# Reshaping a minibinder against a Sporolactobacillus acetyltransferase

The surface covered by this 74-residue minibinder centered on an acidic loop carrying a leucine, and extended over neighboring strands to the start of a helix. The target was a RimJ/RimL family protein N-acetyltransferase from Sporolactobacillus. All structures and binding outcomes here were computed, with no experiment behind them.

Target sequence: MDATNLQSRVLVLTPLSIDDLMRIKNKESDRMEIQLDSETISESFRAAIIKKINKMNEISEELHPWYTYWIIVDRATMKGIGLIGFKGSPDENGYSEIGYGMSPNFRRKGLMTEAVNTLMEWARLNSNCKGIIAHALKTNSGSIKVLKNCGFQFVNSEELESVYVHKFI

Starting binder: MDDEVIRKMREIQRLILRAFRRHGIEINDETVREALSLAAEEYEERGDRELARIARRLLERLNYDDLIDSLREQ

Each variant was made from the baseline, meaning the best design up to that point.

## The first helix and the loop after it

The first variant combined F20->I and R22->W. Binder F20 had rested on target L160, while R22 had formed salt bridges with target E97 and E161 and leaned on H135. For predicted binding, the pair was very harmful. No reliable bound arrangement emerged. Losing the salt bridges was a plausible cause, but the two swaps could not be separated.

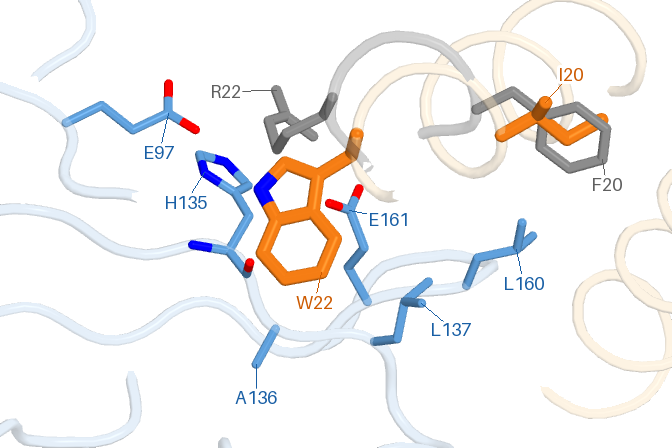
R22->W and F20->I laid onto the earlier pose, with old side chains gray, new ones orange, and target E97, H135, A136, L137, L160 and E161 blue. Throughout, dashed lines are the polar contacts of just the one model drawn; the text counts only contacts that most of the models share.

Binder L15 lay against target E159. When L15->I went into the binder, predicted affinity rose, and this became the baseline. Isoleucine kept the same partner and binder H23 stopped packing against target E161, so the contacts did not explain the gain.

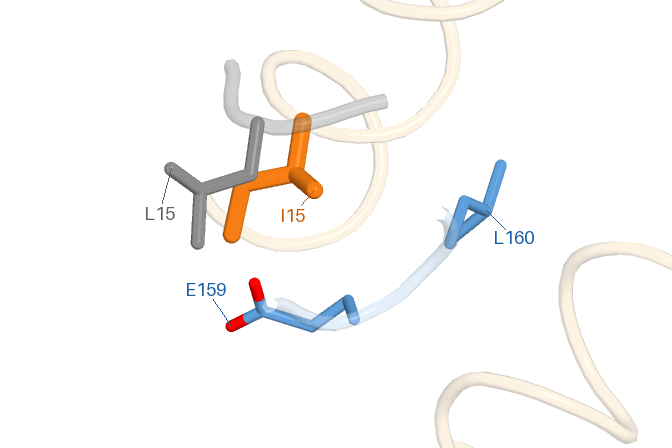
L15->I beside target E159 and L160.

A19->D replaced an alanine tucked against target L160 and E161. The change sharply decreased predicted affinity. The binder had no dependable placement, probably because a carboxylate was poorly suited to a spot between a leucine and another acid.

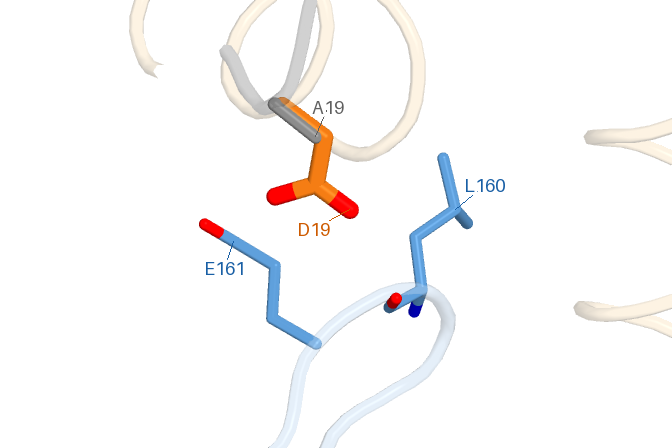
A19->D laid onto the earlier pose, with target L160 and E161.

G24->D added a side chain to a loop glycine that only grazed target S44. For modelled binding, the swap was inconsequential, and it was not kept. The aspartate hydrogen-bonded to target S42 and S44, but binder L38 left target T139, perhaps offsetting any benefit.

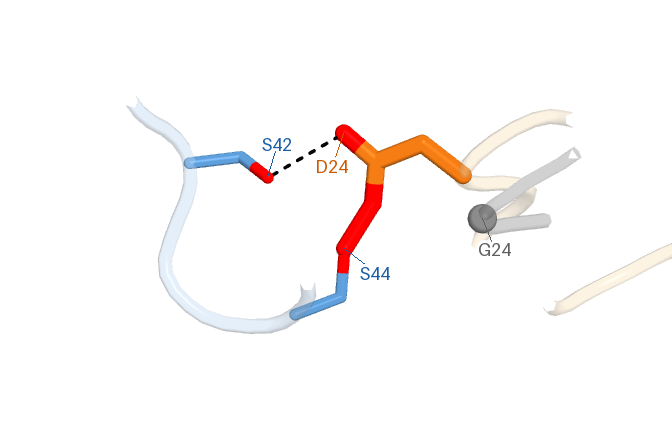
G24->D with target S42 and S44.

R18->A and A19->K came together, at an arginine that brushed target E158 and the alanine against target L160 and E161. With both in the binder, predicted affinity fell steeply. The binder sat differently, and neither new residue held a lasting contact. Lysine may have been too long for the alanine's space, though it was never tried alone.

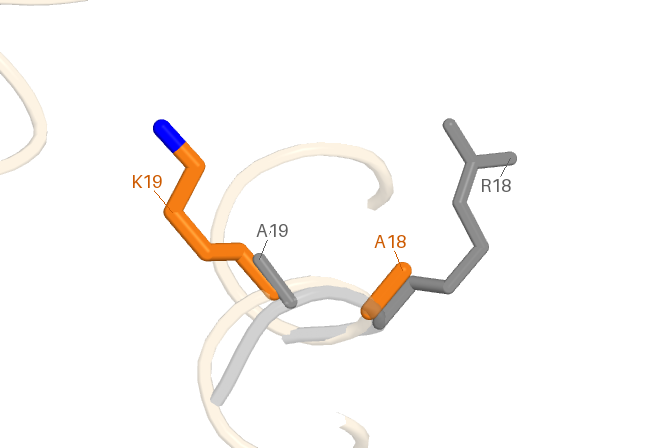
A19->K and R18->A, with the old binder laid onto the new pose.

A19->V changed that same alanine beside target L160 and E161. The swap increased predicted affinity and was carried forward. Valine kept both partners, while binder L38 moved from target T139 to L160 and binder F20 lost its contact there. Taken with the aspartate and lysine variants, this suggested a snug site with room for a little more nonpolar bulk.

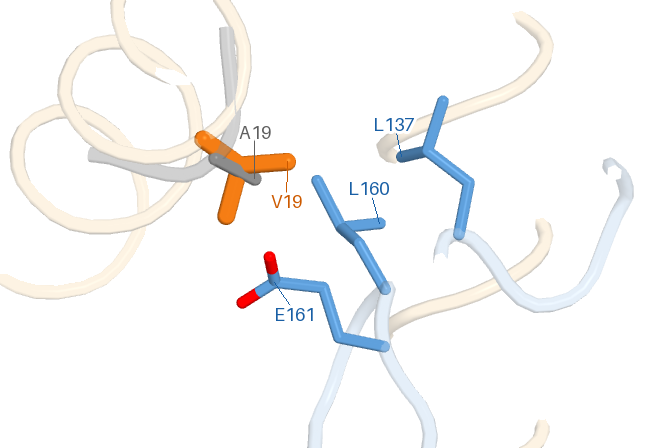
A19->V with target L137, L160 and E161.

## The binder's loop and second helix

G24->F put an aromatic ring on the glycine that skimmed target S44. For predicted binding, it was strongly harmful. The ring reached target S44, F45, A48 and Y69, and contacts appeared elsewhere with target A136 and T139. However, binder I25, A35 and A39 came off target L137, L160 and E159, respectively. Seating the ring may have pulled the second helix away from the acidic loop.

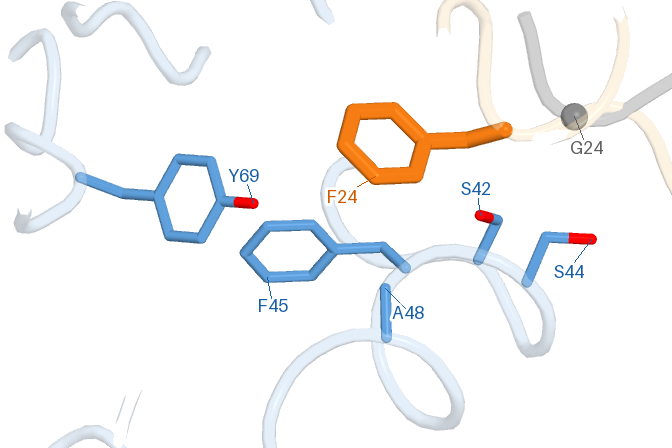
G24->F with target S42, S44, F45, A48 and Y69.

Binder E42 formed a salt bridge with target K138, hydrogen-bonded to S157 and lay along S157 through E159. With E42->S in the binder, predicted affinity held, and the baseline stayed. Serine hydrogen-bonded to target K138 and the E158 backbone and still touched E159, which probably made up for the lost charge pair.

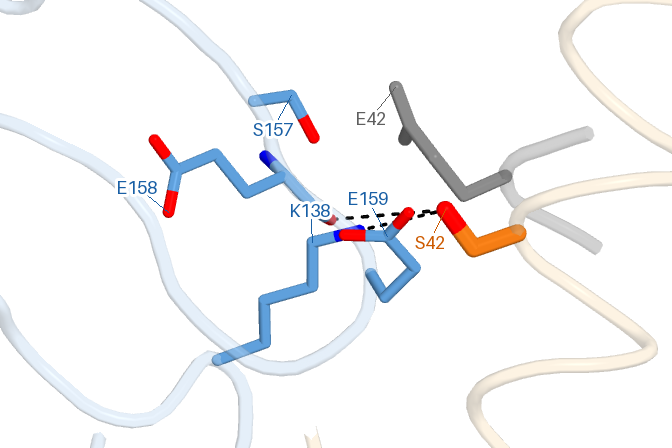
E42->S with target K138, S157, E158 and E159.

The next variant paired G24->F, at the glycine near target S44, with A39->M, at an alanine touching target E159. Together they increased predicted affinity, and both entered the baseline. The ring again met target S44, F45, A48 and Y69, while methionine covered target E159 and L160. Binder I25 and A35 kept their contacts this time, although E42 let go of target S157 and E158.

Methionine was the only difference from the variant with G24->F alone, so its longer reach plausibly let the binder hold both patches at once. What A39->M would have done without the ring remained unknown.

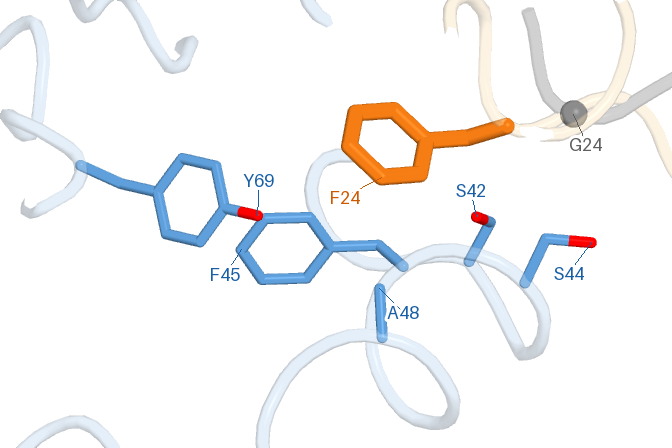
G24->F in the paired variant, with target S42, S44, F45, A48 and Y69.

## Side chains across the three helices

R33->K changed a second-helix residue with no lasting target contact. For predicted binding, it made little difference and was dropped. Lysine found no partner either, which fitted the result. Elsewhere, binder R22 came near the similarly charged target K87 at no evident cost.

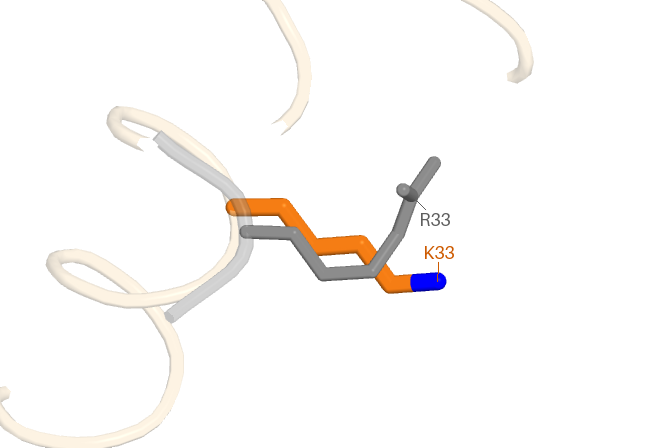
R33->K, with no target residue near enough to draw.

Binder L51, in the third helix, also lacked a regular partner on the target. When L51->H went in, computed affinity held, and leucine stayed. Histidine likewise remained off the interface, the likely reason it mattered so little.

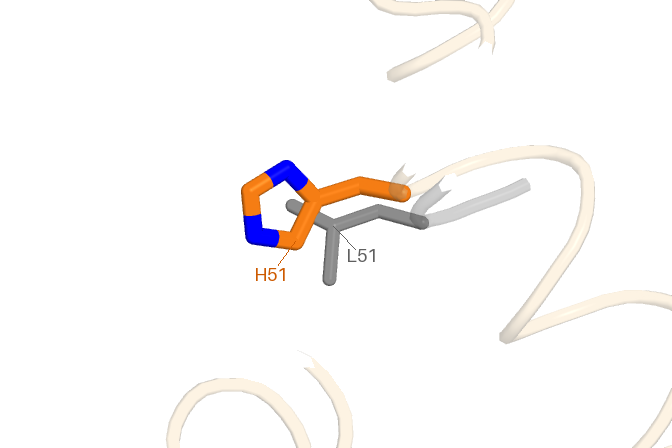
L51->H, with no target residue near enough to draw.

R18->K altered the first-helix arginine that brushed target E158. The change did not appreciably alter predicted affinity and was not adopted. Lysine kept the same glancing contact and the same charge, so there was probably little to gain or lose.

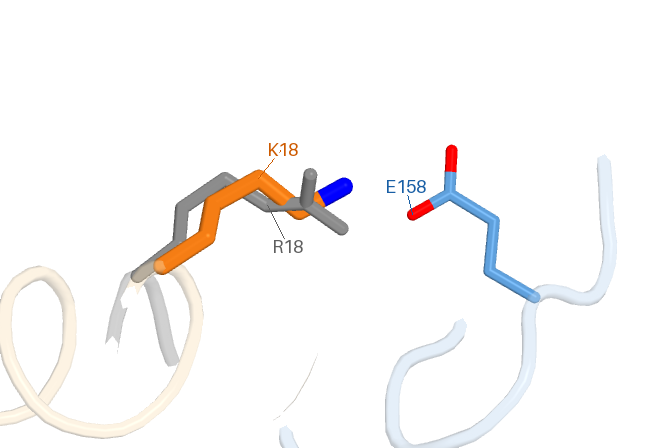
R18->K near target E158.

## Facing the target's helix, acidic loop and strands

F24->L and E42->D were tried together. The ring had covered target S44, F45, A48 and Y69, and the glutamate had paired with target K138 and touched E159. For modelled binding, the combination was inconsequential, leaving the baseline in place. Leucine reached only target S44 and F45, whereas aspartate preserved both of the glutamate's interactions. The ring's full reach seemed dispensable, at least in this pairing.

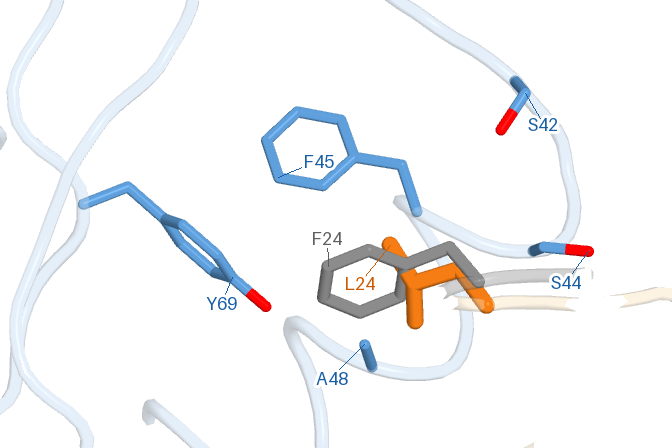
F24->L with target S42, S44, F45, A48 and Y69.

Binder R46 made a salt bridge to target E159 and a hydrogen bond to the S157 backbone. With R46->H in place, predicted affinity stayed level, and arginine was retained. Histidine made no persistent contact, suggesting that those polar links contributed little, as often happens where water competes for them.

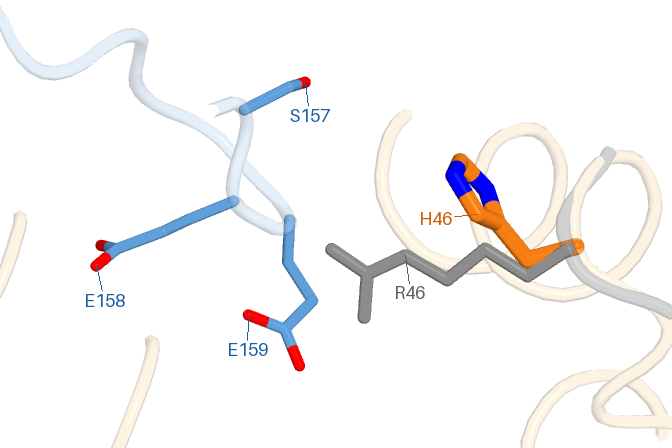
R46->H with target S157, E158 and E159.

M39->L replaced the methionine lying across target E159 and L160. The change left predicted affinity about the same, so methionine stayed. Leucine touched both residues, while several surrounding contacts rearranged. Either sizable nonpolar side chain apparently served here.

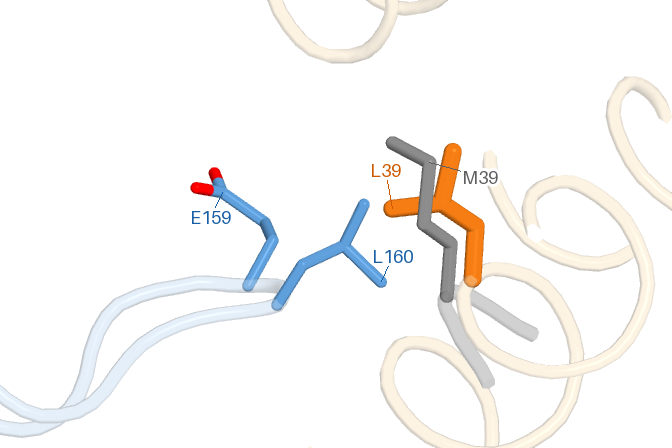
M39->L with target E159 and L160.

R22->Y exchanged the arginine that bridged target E97 and E161 and rested on H135. For predicted binding, it was severely harmful. No trustworthy bound arrangement remained. Tyrosine could not supply a positive charge between the two acids, a likely explanation that also fitted the earlier variant containing tryptophan.

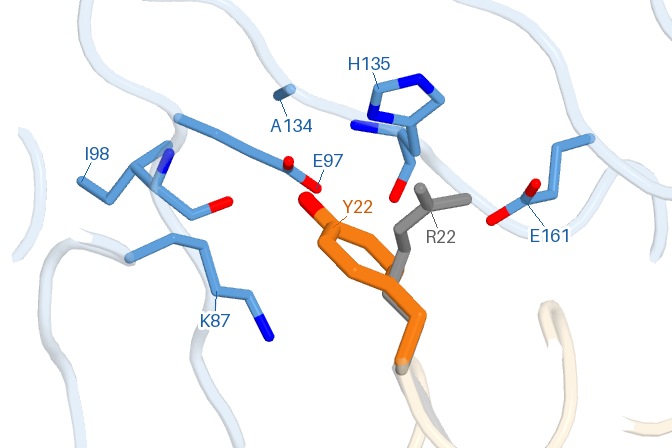
R22->Y laid onto the earlier pose, with target K87, E97, I98, A134, H135 and E161.

## The whole interface

The best design carried L15->I, A19->V, G24->F and A39->M. It was predicted to bind far better than the start, with a confidently modelled interface.

Final binder: MDDEVIRKMREIQRIILRVFRRHFIEINDETVREALSLMAEEYEERGDRELARIARRLLERLNYDDLIDSLREQ

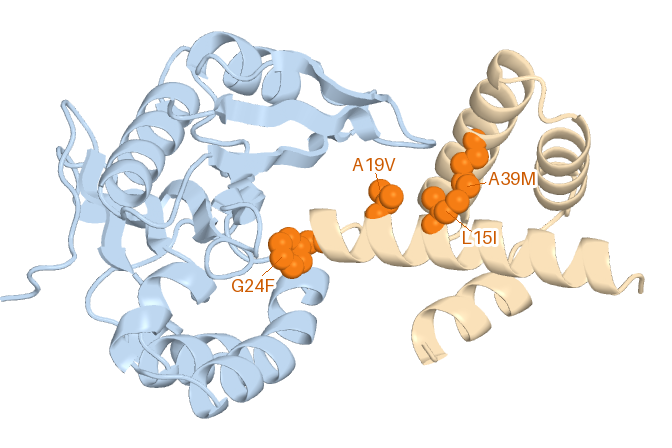
The final complex, with the target pale blue, the binder pale orange and side chains that differ from the start as orange spheres.

On the binder's first helix, the predictions favored arginine at 22 to pair with target E97 and E161, and a compact nonpolar residue at 19, preferably valine, against target L160 and E161. They preferred isoleucine to leucine at 15. Binder H23 and I25 covered target L137, but neither was varied.

Beyond that helix, they favored a hydrophobic residue at binder position 24, against target S44 and F45, together with methionine or leucine at 39, across target E159 and L160. Binder position 42 accepted an acid or serine facing target K138, and positions 18, 33, 46 and 51 each tolerated the single swap tried.

The predictions argued against aromatics at binder position 22, charged residues at 19, and phenylalanine at 24 with only alanine at 39, where new contacts on the target's helix came with a looser hold on its acidic loop.